# Minibinder mutations against the meromycolate extension acyl carrier protein

The target was the meromycolate extension acyl carrier protein of Mycobacterium tuberculosis.

Target sequence: MPVTQEEIIAGIAEIIEEVTGIEPSEITPEKSFVDDLDIDSLSMVEIAVQTEDKYGVKIPDEDLAGLRTVGDVVAYIQKLEEENPEAAQALRAKIESENPDAVANVQARLEAESK

Starting binder sequence: QSYYYKVYIRQKNPGKRYSPYELYDMLRQKKSTKIRRLGDNIFRLDIDYRGRIYTLDFMIEGIEAESEIMAEILLIRMLHRVKYEGVEGVVILQ

The two are predicted to dock like this:
Amino acid sequence: MPVTQEEIIAGIAEIIEEVTGIEPSEITPEKSFVDDLDIDSLSMVEIAVQTEDKYGVKIPDEDLAGLRTVGDVVAYIQKLEEENPEAAQALRAKIESENPDAVANVQARLEAESK
Amino acid sequence: QSYYYKVYIRQKNPGKRYSPYELYDMLRQKKSTKIRRLGDNIFRLDIDYRGRIYTLDFMIEGIEAESEIMAEILLIRMLHRVKYEGVEGVVILQ
Repeated sequence: MPVTQEEIIAGIAEIIEEVTGIEPSEITPEKSFVDDLDIDSLSMVEIAVQTEDKYGVKIPDEDLAGLRTVGDVVAYIQKLEEENPEAAQALRAKIESENPDAVANVQARLEAESK
Repeated sequence: QSYYYKVYIRQKNPGKRYSPYELYDMLRQKKSTKIRRLGDNIFRLDIDYRGRIYTLDFMIEGIEAESEIMAEILLIRMLHRVKYEGVEGVVILQ
């Protein structure tokens, strides 16, 4: 039996309360983590980690920024639980990169941008 | 072990250089942060910690950070993974 939207919202609300102290009653799908709940970047990372542990999912880092509201996270979890986990792994693998000259290039760019 | 992205960090304050572990701990205990974009995927983060401002310039490689808040999230996420998962996704520059 699939987990309902309401069950996932409740689970996310408990995680948010554990990380931030925000009461679960303030958590609705329309709420934005940053704009409405004033959740900071550190707390967002901690919420993401606890969500992954609770639902047995891995949220790719590039997708984390696209999850702006509680409803976005709920929909994302439902989608991942319905989809093949191996497809999510393949997407992450394509983003992996390795460049032996990267340090020198990054250092030069940071020097230029810093003046 | 390669990962999704890397974060290159230049610490702007004179004196002690902080490890990725120490930077993560500082961010857990900060009073506040301020971030601004310096260039293409390059950002400056000011950390108000114990009455002093610590400044980092950092670049993200492998993922485009579309906003300052996203860049800060990606930085903190990778520092967390270095600390708790042992990945090599953070490079501290000279």

All structures and effects on binding were computed rather than measured, and may be mistaken.

## Tyr4Asn, Met59Tyr, Glu61Met and Glu72Tyr

This four-mutation binder was predicted to bind worse than its parent, the starting design. Binder Glu72, in helix 2, had rested against target Ser41, loop residue Tyr4 had only grazed the target, and the two strand 4 residues had made no stable contact. The mutant could not be placed reliably on the target, leaving the cause unclear.

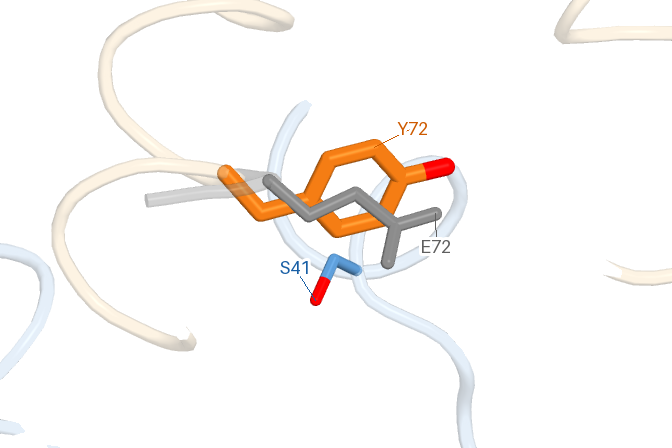
Binder Glu72Tyr near target Ser41, with the old side chain in gray, the new one in orange and the target in blue. These views use one predicted model apiece and draw its polar contacts as dashes; a bond that most other predictions lack is treated as absent in the text.

## Lys12Leu, Tyr18Phe, Arg52Glu and Glu64Lys

Together these mutations left predicted binding about the same, and the parent was kept. None of the positions, in loops and strand 4, engaged the target before or after. The binder shifted, gaining a hydrogen bond from Tyr5 to target Asp61 but bringing its Arg77 near the similarly charged target Lys58, effects that may have offset each other.

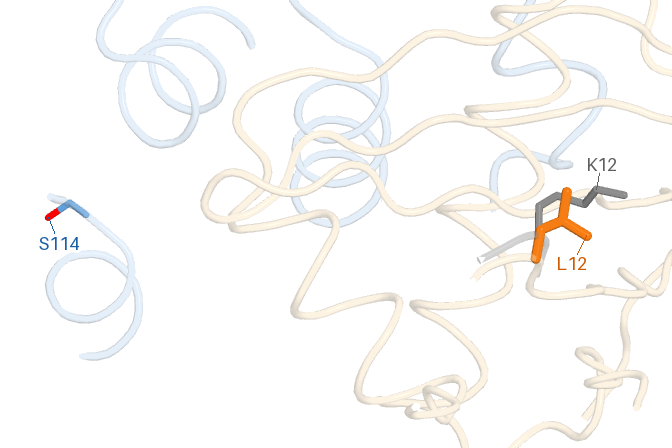
Binder Lys12Leu, shown with target Ser114.

## Arg44Ser, Met59Val, Ile73Tyr and Arg81Tyr

The calculation strongly disfavored this combination. In the parent's helix 2, Ile73 had nestled against target Ser41, Met44 and Leu64, and Arg81 had formed a salt bridge with target Asp61; the two strand positions lay outside the interface. No dependable pose emerged, but tyrosine may have been too bulky at 73 and could not supply the positive charge at 81.

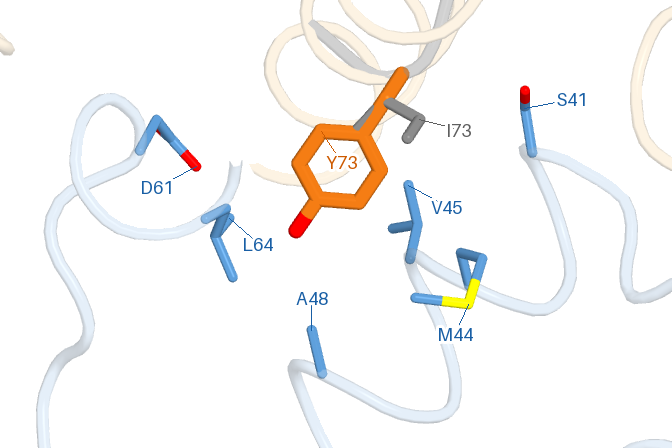
Binder Ile73Tyr among target Ser41, Met44, Val45 and Leu64.

## Tyr4Trp and Ile76Asp

Tyr4Trp with Ile76Asp was predicted to weaken binding greatly. Binder Tyr4 had been peripheral, whereas Ile76, in helix 2, had covered target Ser41, Leu42 and Val45. Burying a carboxylate against nonpolar side chains is costly, making Asp76 the likelier cause, although the mutant's placement was too uncertain to confirm this.

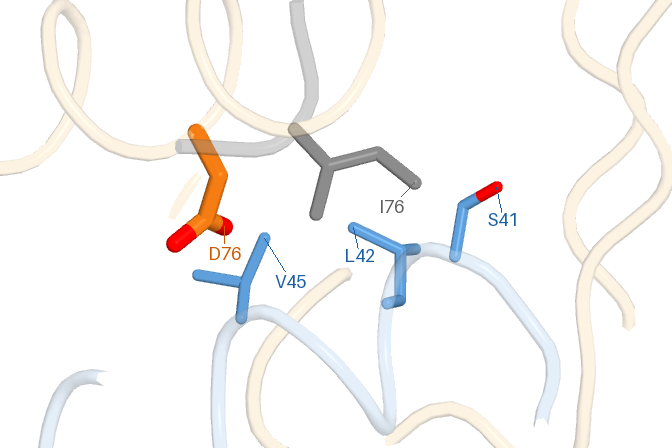
Binder Ile76Asp beside target Ser41, Leu42 and Val45.

## Tyr3Asn and Ile76His

The mutant carrying Tyr3Asn and Ile76His was far inferior by the score. It had no well-defined binding mode. Since binder loop residue Tyr3 had made no lasting contact, the loss plausibly came from presenting a polar ring to target Leu42 and Val45.

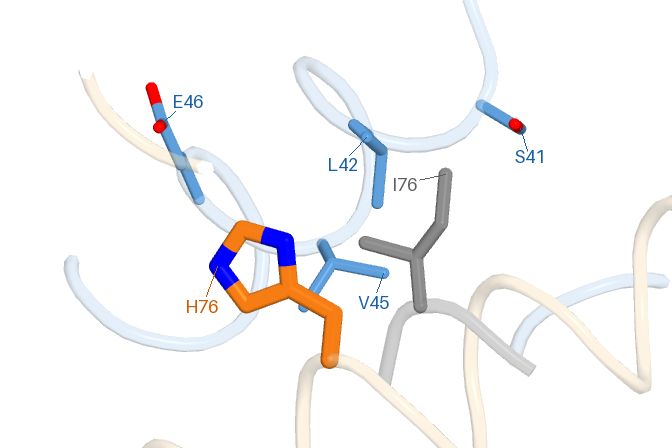
Binder Ile76His with target Ser41, Leu42, Val45 and Glu46.

## Arg52Glu

On its own, Arg52Glu made no appreciable difference to the score and was not retained. Neither side chain at this strand 4 position engaged the target. In a shifted pose, binder Tyr4 and Ile69 gained packing while Leu74 and Arg77 lost some, perhaps an even trade.

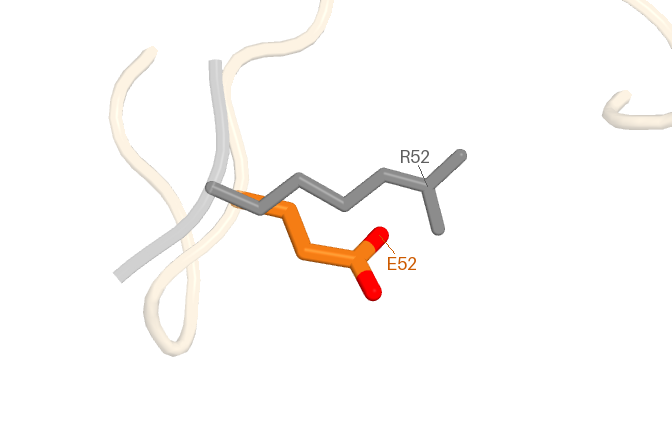
Binder Arg52Glu, with no target residue near enough to draw.

## Lys12His, Leu38His, Ile73Val and Ile76Trp

Much worse binding was predicted for this set. Only the two isoleucines had touched the target, together covering its Ser41, Leu42, Met44, Val45 and Leu64. Shrinking one and greatly enlarging the other may have spoiled the fit despite keeping both hydrophobic, but there was no trustworthy model of the complex to check.

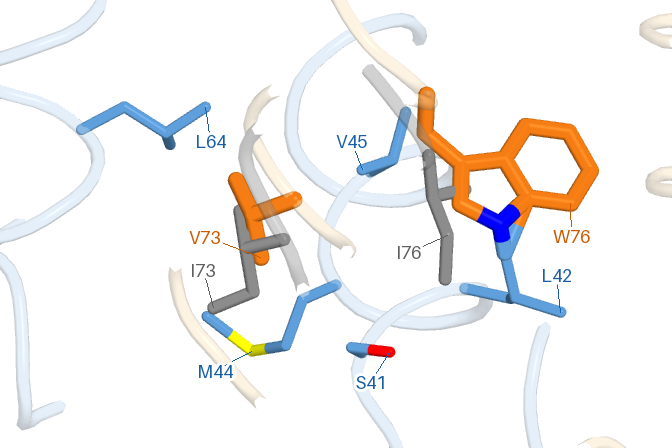
Binder Ile73Val and Ile76Trp facing target Ser41, Leu42, Met44, Val45 and Leu64.

## Gly39Lys, Ile69His, Glu72His and Leu74Asn

These four mutations were heavily disfavored by the calculation. Along the parent's helix 2, Ile69 had brushed target Val34 and Ser41, Glu72 had met Ser41, and Leu74 had leaned on Asp61; binder Gly39 lay outside the interface in strand 2. Polar replacements at 69 and 74 might have compromised packing, though without a reliable pose no single mutation could be blamed.

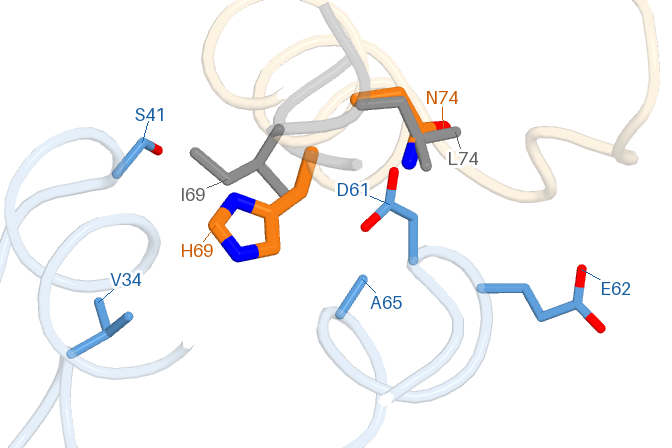
Binder Leu74Asn and Ile69His with target Val34, Ser41, Asp61, Glu62 and Ala65.

## Leu74His and Ile76Met

Leu74His with Ile76Met scored about level with the parent, which stayed in place. Binder His74 still lay against target Asp61, and Met76 kept target Ser41 and Leu42 but lost Val45 as the pose moved. A flexible, nonpolar methionine thus seemed tolerable here, possibly helped by new hydrogen bonds from binder Ser2 and Tyr3 to target Glu62 and Lys58.

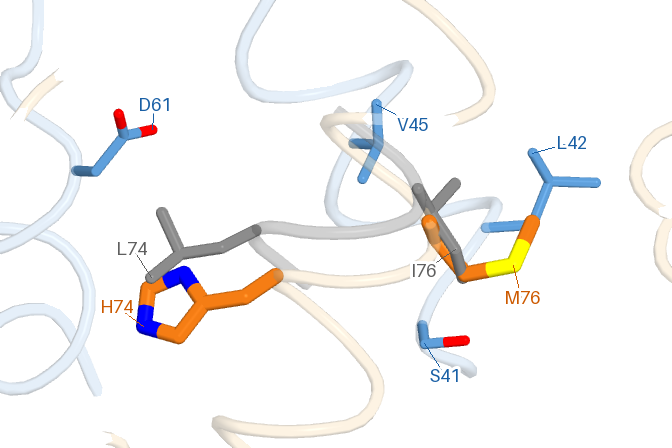
Binder Ile76Met and Leu74His alongside target Ser41, Leu42, Val45 and Asp61.

## Gly51Asn

Gly51Asn was predicted to strengthen binding, and this mutant became the parent. The loop position made no stable target contact with either residue, so the effect was presumably indirect. The binder settled differently, with its Tyr4 and Tyr24 gaining hydrogen bonds to target Asp61 and Glu46, respectively, while its Ile73 left target Ser41.

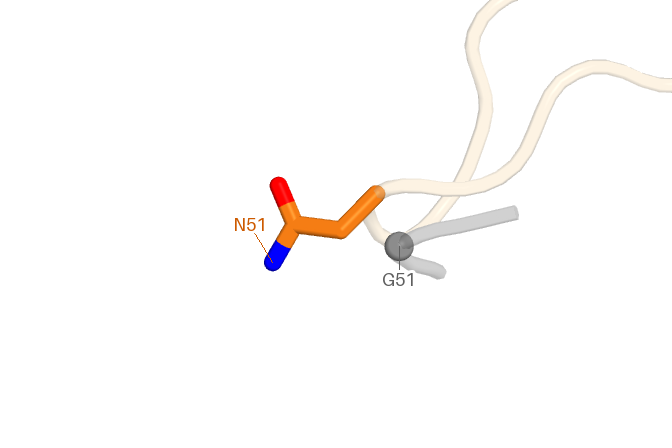
Binder Gly51Asn, with no target residue within drawing range.

## Ile69Trp and Gly89Asn

The calculation strongly favored Ile69Trp with Gly89Asn, and both were carried forward. In the parent, Ile69 had no consistent hold on the target, but Trp69 spread across target Val34, Asp40, Ser41, Met44 and Ala65. Its broad indole ring probably reached surface that isoleucine could not. Binder loop position 89 remained out of contact, suggesting that tryptophan drove the gain, although the two were never separated.

Nearby, binder Glu72 gained a hydrogen bond to target Ser41, and Ile73 returned to that serine. Binder Tyr5 replaced Tyr4 as a hydrogen-bond partner of target Asp61.

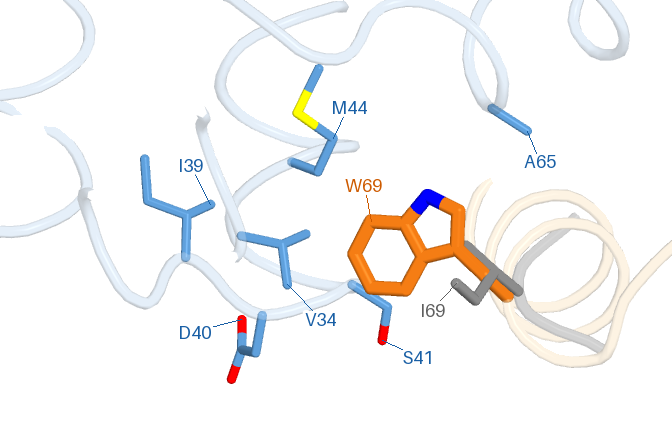
Binder Ile69Trp among target Val34, Ile39, Asp40, Ser41, Met44 and Ala65.

## Pro14Lys, Met59Ala, Ile73Met and Val82Ser

By the score, this mutant was inferior to the new parent. Binder Met73 kept isoleucine's contacts with target Ser41, Met44, Val45 and Leu64, and the other positions stayed off the interface, so their contacts did not explain the result. Lost hydrogen bonds from binder Tyr4 and Tyr5 to target Glu62 and Asp61 may have contributed.

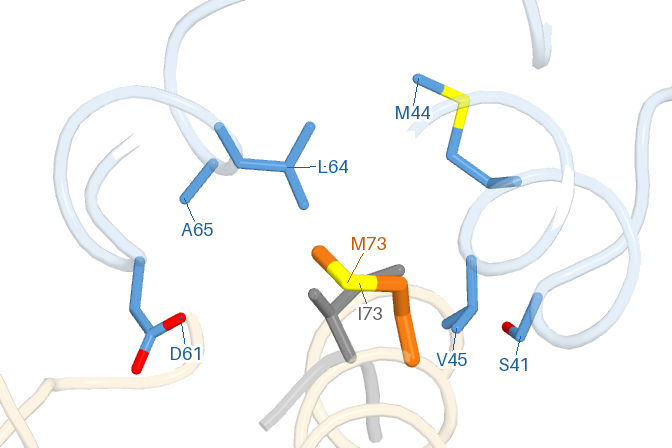
Binder Ile73Met near target Ser41, Met44, Val45 and Leu64.

## Met70Lys and Arg77Tyr

Met70Lys and Arg77Tyr, both in helix 2, were predicted to weaken binding sharply. Binder Met70 had lain against target Glu62 and Ala65; lysine hydrogen-bonded to the Ala65 backbone but put a positive charge near target Arg68. Binder Tyr77 retained packing with target Val45 and Val49, yet exchanged arginine's salt bridge to target Glu52 for hydrogen bonds to Glu52 and Lys58. Poorer charge matching at either site could account for the drop.

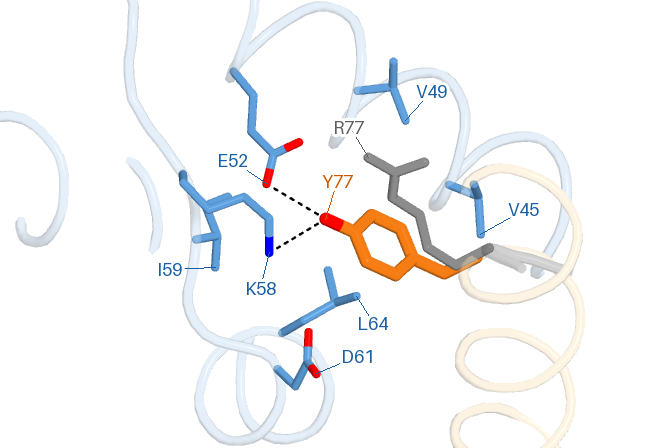
Binder Arg77Tyr with target Val45, Val49, Glu52, Lys58, Asp61 and Leu64.

## Arg17Lys, Lys30Arg, Trp69Arg and Ile76Val

This combination was disfavored by the calculation. Of tryptophan's partners on the target, Arg69 kept only Val34, and the smaller binder Val76 no longer reached target Ser41. In the binder's loops, Arg30 preserved the salt bridge to target Asp40 and position 17 stayed out of contact. Losing the indole's packing seemed the likeliest cause.

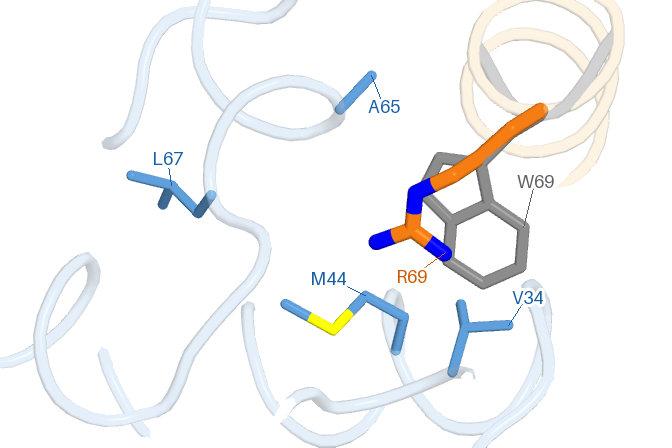
Binder Trp69Arg, with the old binder overlaid on the new pose, near target Val34, Met44, Ala65 and Leu67.

## Ile60Leu

Predicted binding was essentially unchanged by Ile60Leu, so the parent was retained. Neither isomer contacted the target steadily from strand 4. Binder Arg77 gained interactions, including a salt bridge to target Asp61, while Tyr5 lost its hydrogen bond to that aspartate.

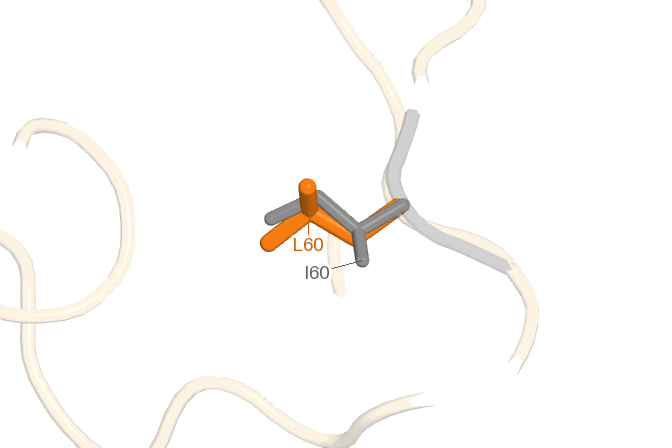
Binder Ile60Leu, too far from the target for any target residue to appear.

## Asp40Glu, Asp46Ser, Glu64Lys and Leu75Ala

These mutations were slightly superior by the score and were adopted. The binder positions, spread over loops, strand 3 and helix 2, had no persistent target contact before or after, leaving the small gain unexplained.

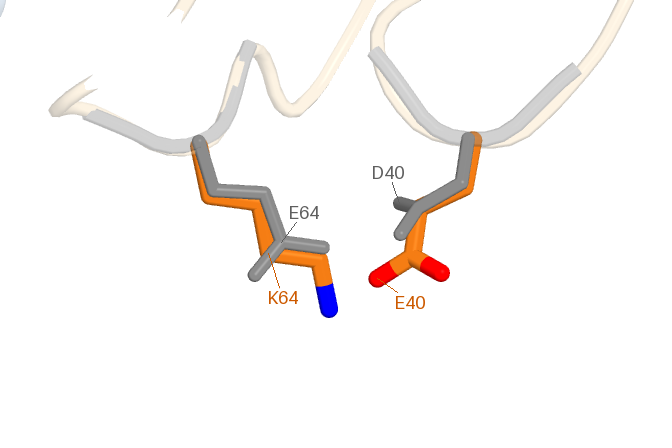
Binder Asp40Glu and Glu64Lys, with no target residue close enough to show.

## The final design and what the predictions favored

The best design carried Asp40Glu, Asp46Ser, Gly51Asn, Glu64Lys, Ile69Trp, Leu75Ala and Gly89Asn. It was predicted to bind far better than the start, with a confidently modelled interface.

Final binder sequence: QSYYYKVYIRQKNPGKRYSPYELYDMLRQKKSTKIRRLGENIFRLSIDYRNRIYTLDFMIEGIKAESEWMAEILAIRMLHRVKYEGVENVVILQ

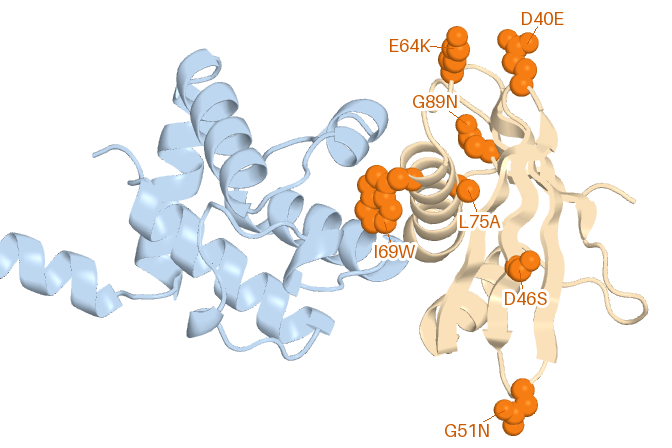
The final complex, with the target in pale blue, the binder in pale orange and side chains that differ from the start as orange spheres.

The predictions favored a hydrophobic face on binder helix 2: a large aromatic at 69 over target Val34, Met44 and Ala65, and medium-sized nonpolar side chains at 73 and 76 over target Leu42, Met44, Val45 and Leu64. Binder Met70 and His80 extended this face to target Ala65 and Val49.

Around it, the favored design matched the target's acidic residues. Binder Arg28, Lys30, Arg77 and Arg81 paired with target Glu46, Asp40, Glu52 and Asp61, respectively, while binder Tyr4, Tyr5, Tyr24 and Glu72 supplied hydrogen bonds.

The calculations argued against aspartate, histidine or tryptophan at binder position 76, replacing Ile73 or Trp69, removing the positive charge at 77 or 81, and adding one at 70 near target Arg68. Each of these cautions was inferred from mutants that carried other changes too.